A nanobody against a cupin domain

The target was a cupin type-2 domain-containing protein from candidate division NC10: MIIHTSAIEGYEPPLPRKGILKYLVDPEKTGAKSFVMGFTSIEPGTGTVLAQHPEEEAYYLLRGRARAMVGGEVKEVGPGTVIFIPSNARHQIDSLGPEPLEFVWTTSPQPKRLAPKENWKKIPPA

The starting nanobody was: DVQLVESGGGLVQPGGSLRLSCAASESISSIFFMAWYRQGPGEQRELVAVIYFGGTILYADSVKGRFTISRDNAKNMVYLLMSNLRPEDTAVYYCNRGGDDPWGQGTQVTVSS

In silico complex, binder last:
């Protein structure tokens, strides 16, 4: 499957998150069995909820300034940064602004339950 | 592991005020947002207010103009000042960072004449 992300459906998570989530590679869309890949945009001055899960995760930052926490290490970072999140490490990331924070992420293995996006506001493809 | 402990609930008459406190066991000053949620009898837990790292604040429509969230980073405290309380505000109130953050015991607020 070769597709531009503008053709992929997005979601607005409920508060307290403010931004956009796109699942790029997942079981439902692509039939992938080993990992999930997504794109996230976060409004300036806001951030993600606290996360902790057995799946390993990595981010690649595309745009914006961020303050990231992984396992107690806190660092301000920008585009081109790789963030590796070991299994069960607590992690959270804030969008410092002025532009939105944008990053791709991947998790492996696939989580047994994806986020309950069926209740989220959908953003149709461009 | 950060522990969050709610306090300051109680019984109050309609129109009254209360200030809830959320004490964190470690510093929350640099990375976390904090939120207040509530769960009334027989209801699902709902978001009440959130204060983000950068100071942005959002409120549920049902509490706008009556509740004020604030943060004291030096004391590792988040507060919810509740004014002009109504019987519909009766609930157990929780502070939480969302997502995979475990829920605490909460603090009971009861608004009754």
């Amino acid at each position: 499957m070769i597709i531009h992300t503008s053709a992929i459906e997005g979601y607005e998570p409920p508060l307290p998150r403010k931004g956009i989530l796109k699942y790029l590679v997942d079981p439902e869309k692509t039939g992938a069995k080993s990992f999930v890949m997504g794109f996230t945009s976060i409004e300036p001055g806001t951030g993600t909820v606290l996360a902790q899960h057995p799946e390993e995760e990595a981010y690649y930052l595309l745009r914006g300034r961020a303050r990231a926490m992984v396992g107690g290490e806190v660092k301000e970072v920008g585009p081109g940064t790789v963030i590796f999140i070991p299994s069960n490490a607590r992690h959270q990331i804030d969008s410092l602004g002025p532009e939105p924070l944008e990053f791709v992420w991947t998790t492996s293995p696939q989580p047994k339950r994806l986020a309950p996006k069926e209740n989220w506001k959908k953003i149709p493809p461009a | 592991d950060v522990q969050l402990v709610e306090s300051g609930g109680g019984l109050v008459q309609p129109g009254g005020s209360l200030r809830l406190s959320c004490a964190a066991s470690e510093s929350i000053s640099s990375i976390f947002f904090m939120a207040w949620y509530r769960q009334g009898p027989g209801e699902q837990r709902e978001l009440v207010a959130v204060i983000y790292f950068g100071g942005t604040i959002l409120y549920a429509d049902s509490v706008k103009g009556r509740f004020t969230i604030s943060r004291d980073n030096a004391k590792n405290m988040v507060y919810l000042l509740m004014s002009n309380l109504r019987p519909e505000d009766t609930a157990v109130y929780y502070c939480n960072r969302g997502g995979d953050d475990p829920w605490g015991q909460g603090t009971q607020v009861t608004v009754s004449s």

Numbering runs sequentially along each chain, without an antibody scheme. All structures and outcomes were computed, and none was tested experimentally.

The site spanned the target's loops around P16 and E43 to L50, and strands bearing R67, M69, Q92 and D94. Nanobody F32 lay against M69 and Q92, F33 and Y52 met P16, and CDR3 ran alongside L50. Each round began from the parent sequence, the best design up to then.

Round one tried E26Q and F32Y, and predicted affinity fell sharply. Position 26 made no lasting contact either way, but Y32 lost the packing that F32 had on target M69 and Q92. The added hydroxyl may have fitted poorly there.

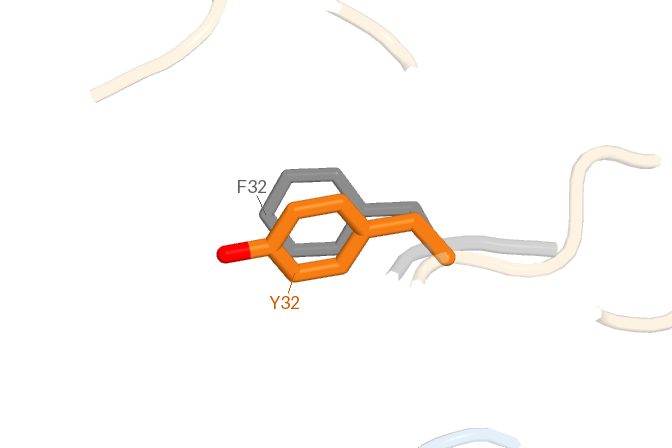
F32Y, with the old binder overlaid on the new pose and no target residue near enough to draw; close-ups show old side chains gray, new ones orange and target residues blue. Dashes in these pictures mark polar contacts in a single prediction; the text goes by what most predictions agree on, which may be fewer bonds.

Round two combined I57T, L58R and G98D, and the modelled interaction got much weaker, with no reliable pose. L58 had rested on target L15 and K18, where arginine might meet charge repulsion.

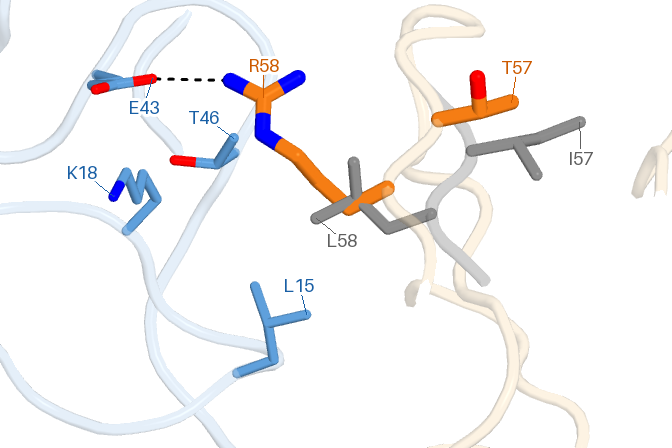
L58R and I57T, with target L15, K18, E43 and T46.

In round three, S30R, F53Y and T56R were predicted to stabilize the complex. T56 had only grazed target G45, whereas R56 formed a salt bridge with E43, hydrogen-bonded to the P44 backbone and packed on K18, G45 and T46. That reach plausibly outweighed the like charge of K18. The backbone of R30 bonded to target R67, while Y53 kept R67 but lost D94 and L96. All three substitutions entered the parent sequence.

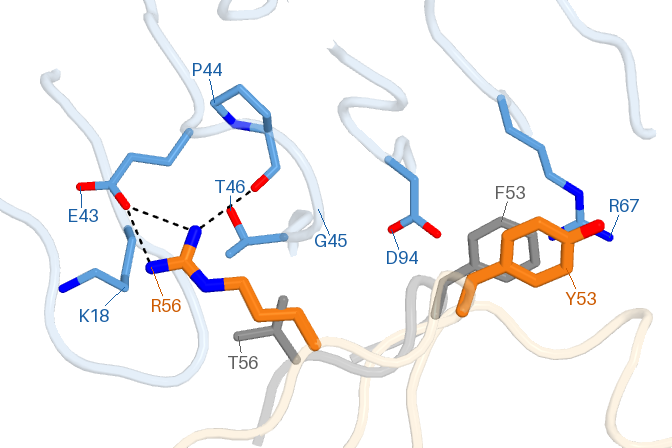
T56R and F53Y, with target K18, E43 to T46, R67 and D94.

Round four paired Y52F with G98F, and predicted affinity stayed about level. Without its hydroxyl, position 52 lost a hydrogen bond to the target's P16 backbone but added packing on G47. F98 made a backbone hydrogen bond with target L50 and packed on L50 and R90. Gains and losses may have cancelled, and the parent sequence stood.

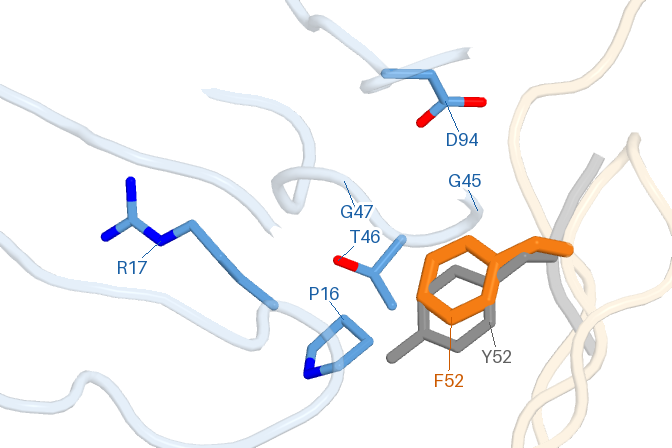
Y52F, with target P16, R17, G45 to G47 and D94.

With Y53S, R56T and G98D in round five, the modelled interaction became far weaker. S53 hydrogen-bonded to target R67, and D98 to L50 and Q92, but T56 reached only G45. The new bonds apparently could not replace the E43 salt bridge and the lost packing.

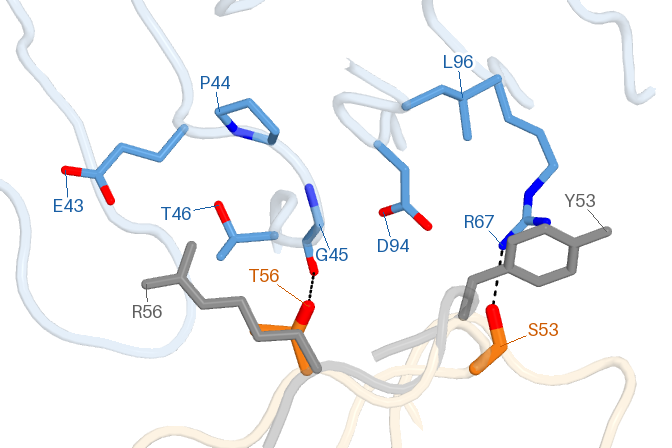
R56T and Y53S, with target E43 to T46, R67, D94 and L96.

Round six brought I31E, F33L and Y53D, which were predicted to destabilize the complex. L33 kept target P16 but lost T48 and V49, and E31 made only glancing contact. D53 gained a salt bridge with target R67, but the neighboring acid D94 may have offset it.

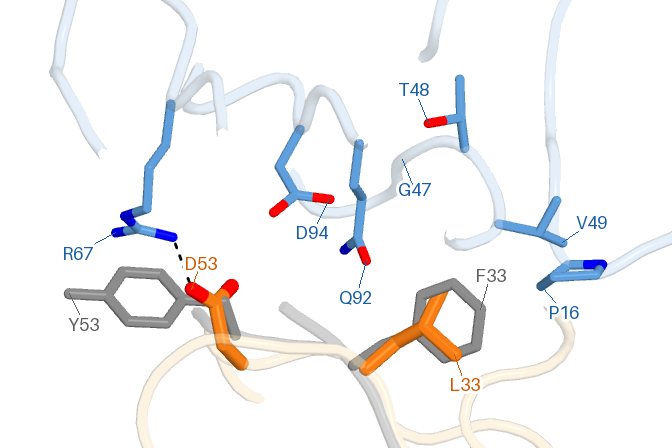
F33L and Y53D, with target P16, T48, V49, R67 and D94.

Round seven tested Y52F, G54R and G98F, and predicted affinity rose. F52 and F98 behaved much as before, while R54 packed on target L96, where glycine had made no steady contact. Only G54R separated this design from round four, so the arginine appeared to supply the gain in this setting. All three were carried forward.

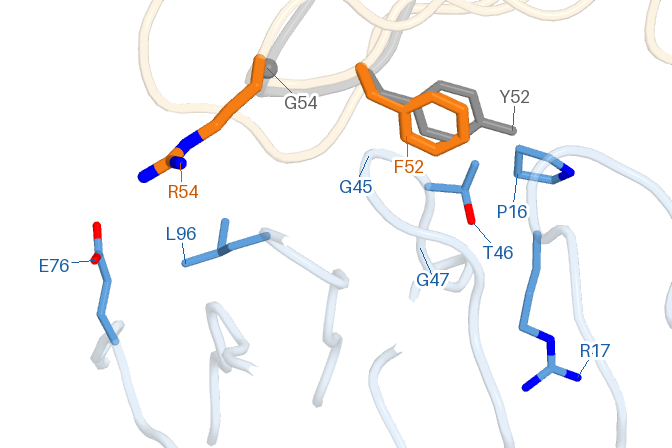
Y52F and G54R, with target P16, G45 to G47, E76 and L96.

In round eight, I31H, F33Y and L58V were predicted to destabilize the complex severely, leaving no trustworthy pose. The parent's F33 had covered target P16 and V49, and its L58 had covered L15 and K18. A more polar ring and a shorter side chain may have disturbed this largely nonpolar packing.

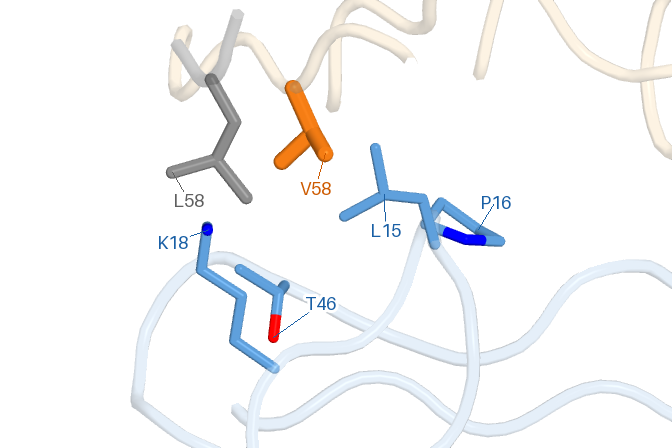
L58V, with target L15, P16, K18 and T46.

Predicted affinity fell steeply with round nine's I31R, F32Y and G99D, and no dependable pose emerged. The parent's F32 packed on target R67 to M69 and Q92 to D94, a close fit that might not admit a hydroxyl. R31 could also have been repelled by target R67.

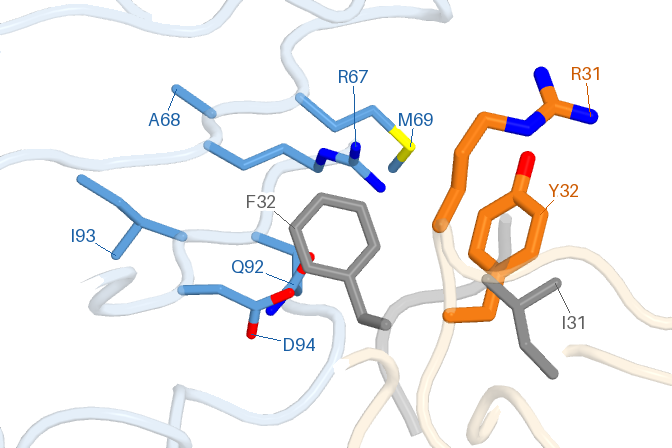
F32Y and I31R, with target R67 to M69 and Q92 to D94.

Round ten made F52Y and R56N, and the modelled interaction got far weaker, with the pose uncertain. Earlier parents had tolerated Y52, so suspicion fell more on N56, which was short and lacked the charge to pair with target E43.

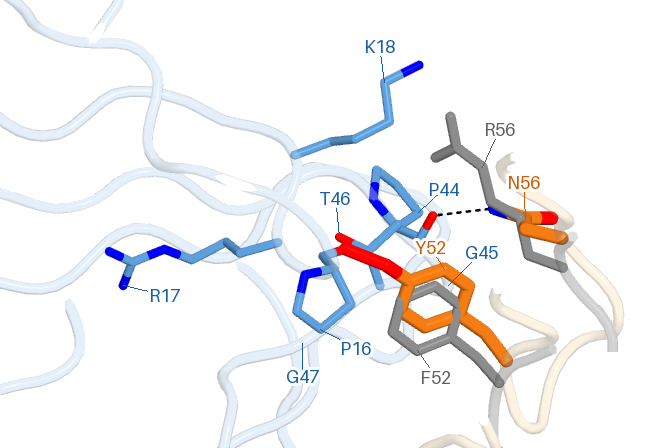
F52Y and R56N, with target P16 to K18 and P44 to G47.

F52L and Y53W, in round eleven, brought a large fall in predicted affinity and no convincing pose. Leucine may have covered target P16 and G45 to G47 less well than a flat ring, or tryptophan may have crowded R67 and L96.

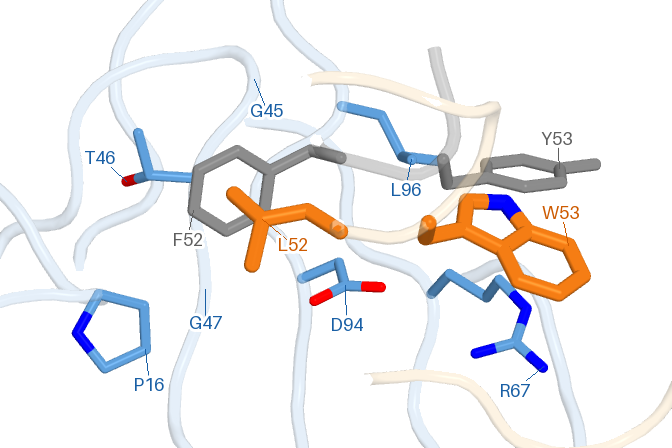
F52L and Y53W, with target P16, G45 to G47, R67 and L96.

Round twelve introduced I31Q and D100G, and the modelled interaction got stronger. The contacts did not explain why. Q31 only brushed target R67, to which the I31 backbone had bonded, and position 100 had no steady contact before or after. Both substitutions joined the parent sequence.

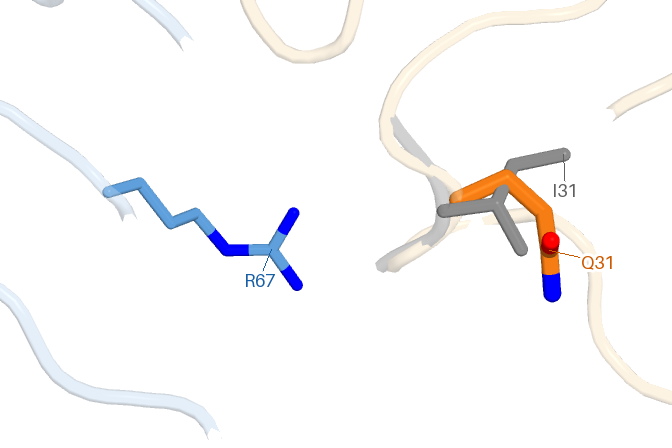
I31Q, with target R67.

In round thirteen, F33I, F52Y and L58S were predicted to destabilize the complex greatly, and the binder could not be placed reliably. The smaller residues at 33 and 58 probably gave up packing on target P16, V49 and K18.

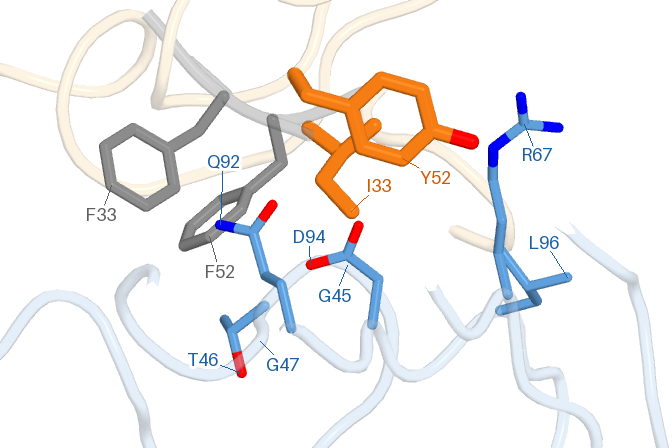
F52Y and F33I, with target G45 to G47, R67, Q92 and D94.

Round fourteen paired F33G with L58V, and predicted affinity fell a long way. V58 still touched target K18 and added L15, but G33 lost P16 and V49, and nanobody F32 slipped off R67 and A68. The missing ring seemed the likelier cause.

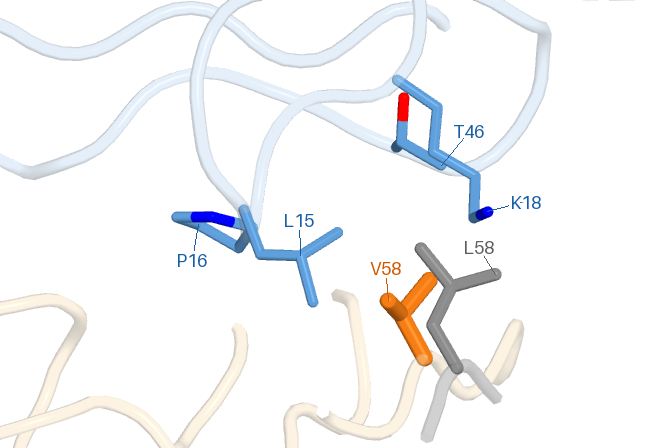
L58V, with target L15, P16, K18 and T46.

With F33L, F52P and L58A in round fifteen, the modelled interaction became much weaker and yielded no credible pose. Both rings on target P16 were gone, along with the leucine on K18, and proline may also have distorted CDR2.

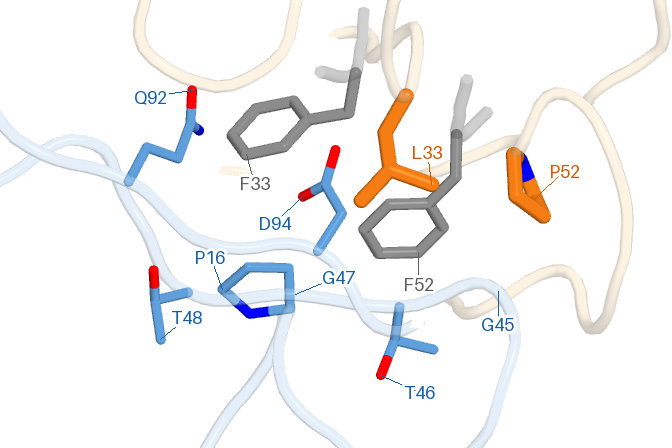
F33L and F52P, with target P16, G45 to T48, Q92 and D94.

Round sixteen combined F33Y, R56V and F98M, which were predicted to destabilize the complex markedly. Y33 still packed on target P16 and V49, and M98 on L50, though without the backbone hydrogen bond. V56 retained only G45, losing E43, P44 and T46, which again suggested that arginine mattered here.

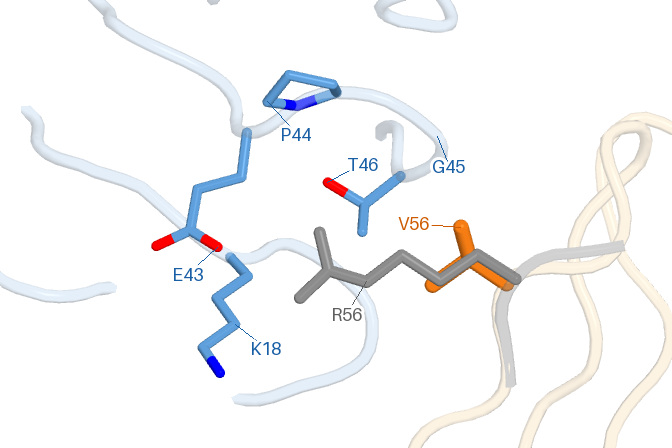
R56V, with target K18 and E43 to T46.

The best design came from round twelve and carried S30R, I31Q, Y52F, F53Y, G54R, T56R, G98F and D100G. Its interface was confidently modelled, and its predicted affinity was far above that of the start: DVQLVESGGGLVQPGGSLRLSCAASESISRQFFMAWYRQGPGEQRELVAVIFYRGRILYADSVKGRFTISRDNAKNMVYLLMSNLRPEDTAVYYCNRFGGDPWGQGTQVTVSS

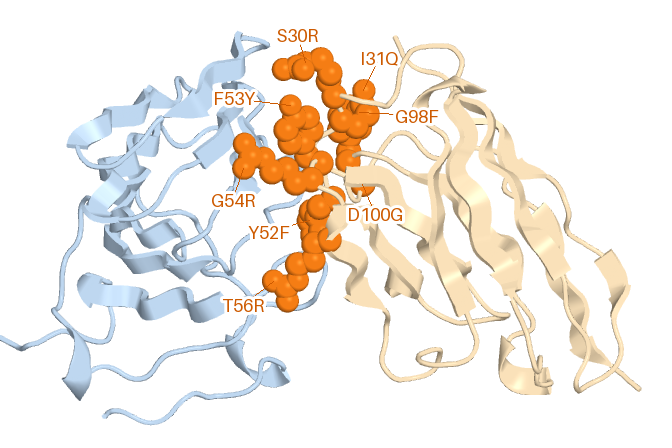
The final complex, with the target pale blue, the binder pale orange and side chains that differ from the start as orange spheres.

For this target, the predictions favored an aromatic core in the binder: F32 against the strands bearing M69 and Q92, F33 over P16 and V49, and phenylalanine or tyrosine at 52 across P16 and the G45 loop. Around that core, they favored long arginines at 56, pairing with target E43, and at 54, reaching L96. The best design also kept Y53 and the backbone of R30 against target R67, L58 against K18, and F98 along L50.

The predictions disfavored designs with tyrosine at 32, any tested replacement of F33 or L58, short side chains at 56, or aspartate at 53 or 98. These substitutions always came with others, so their individual costs remained uncertain.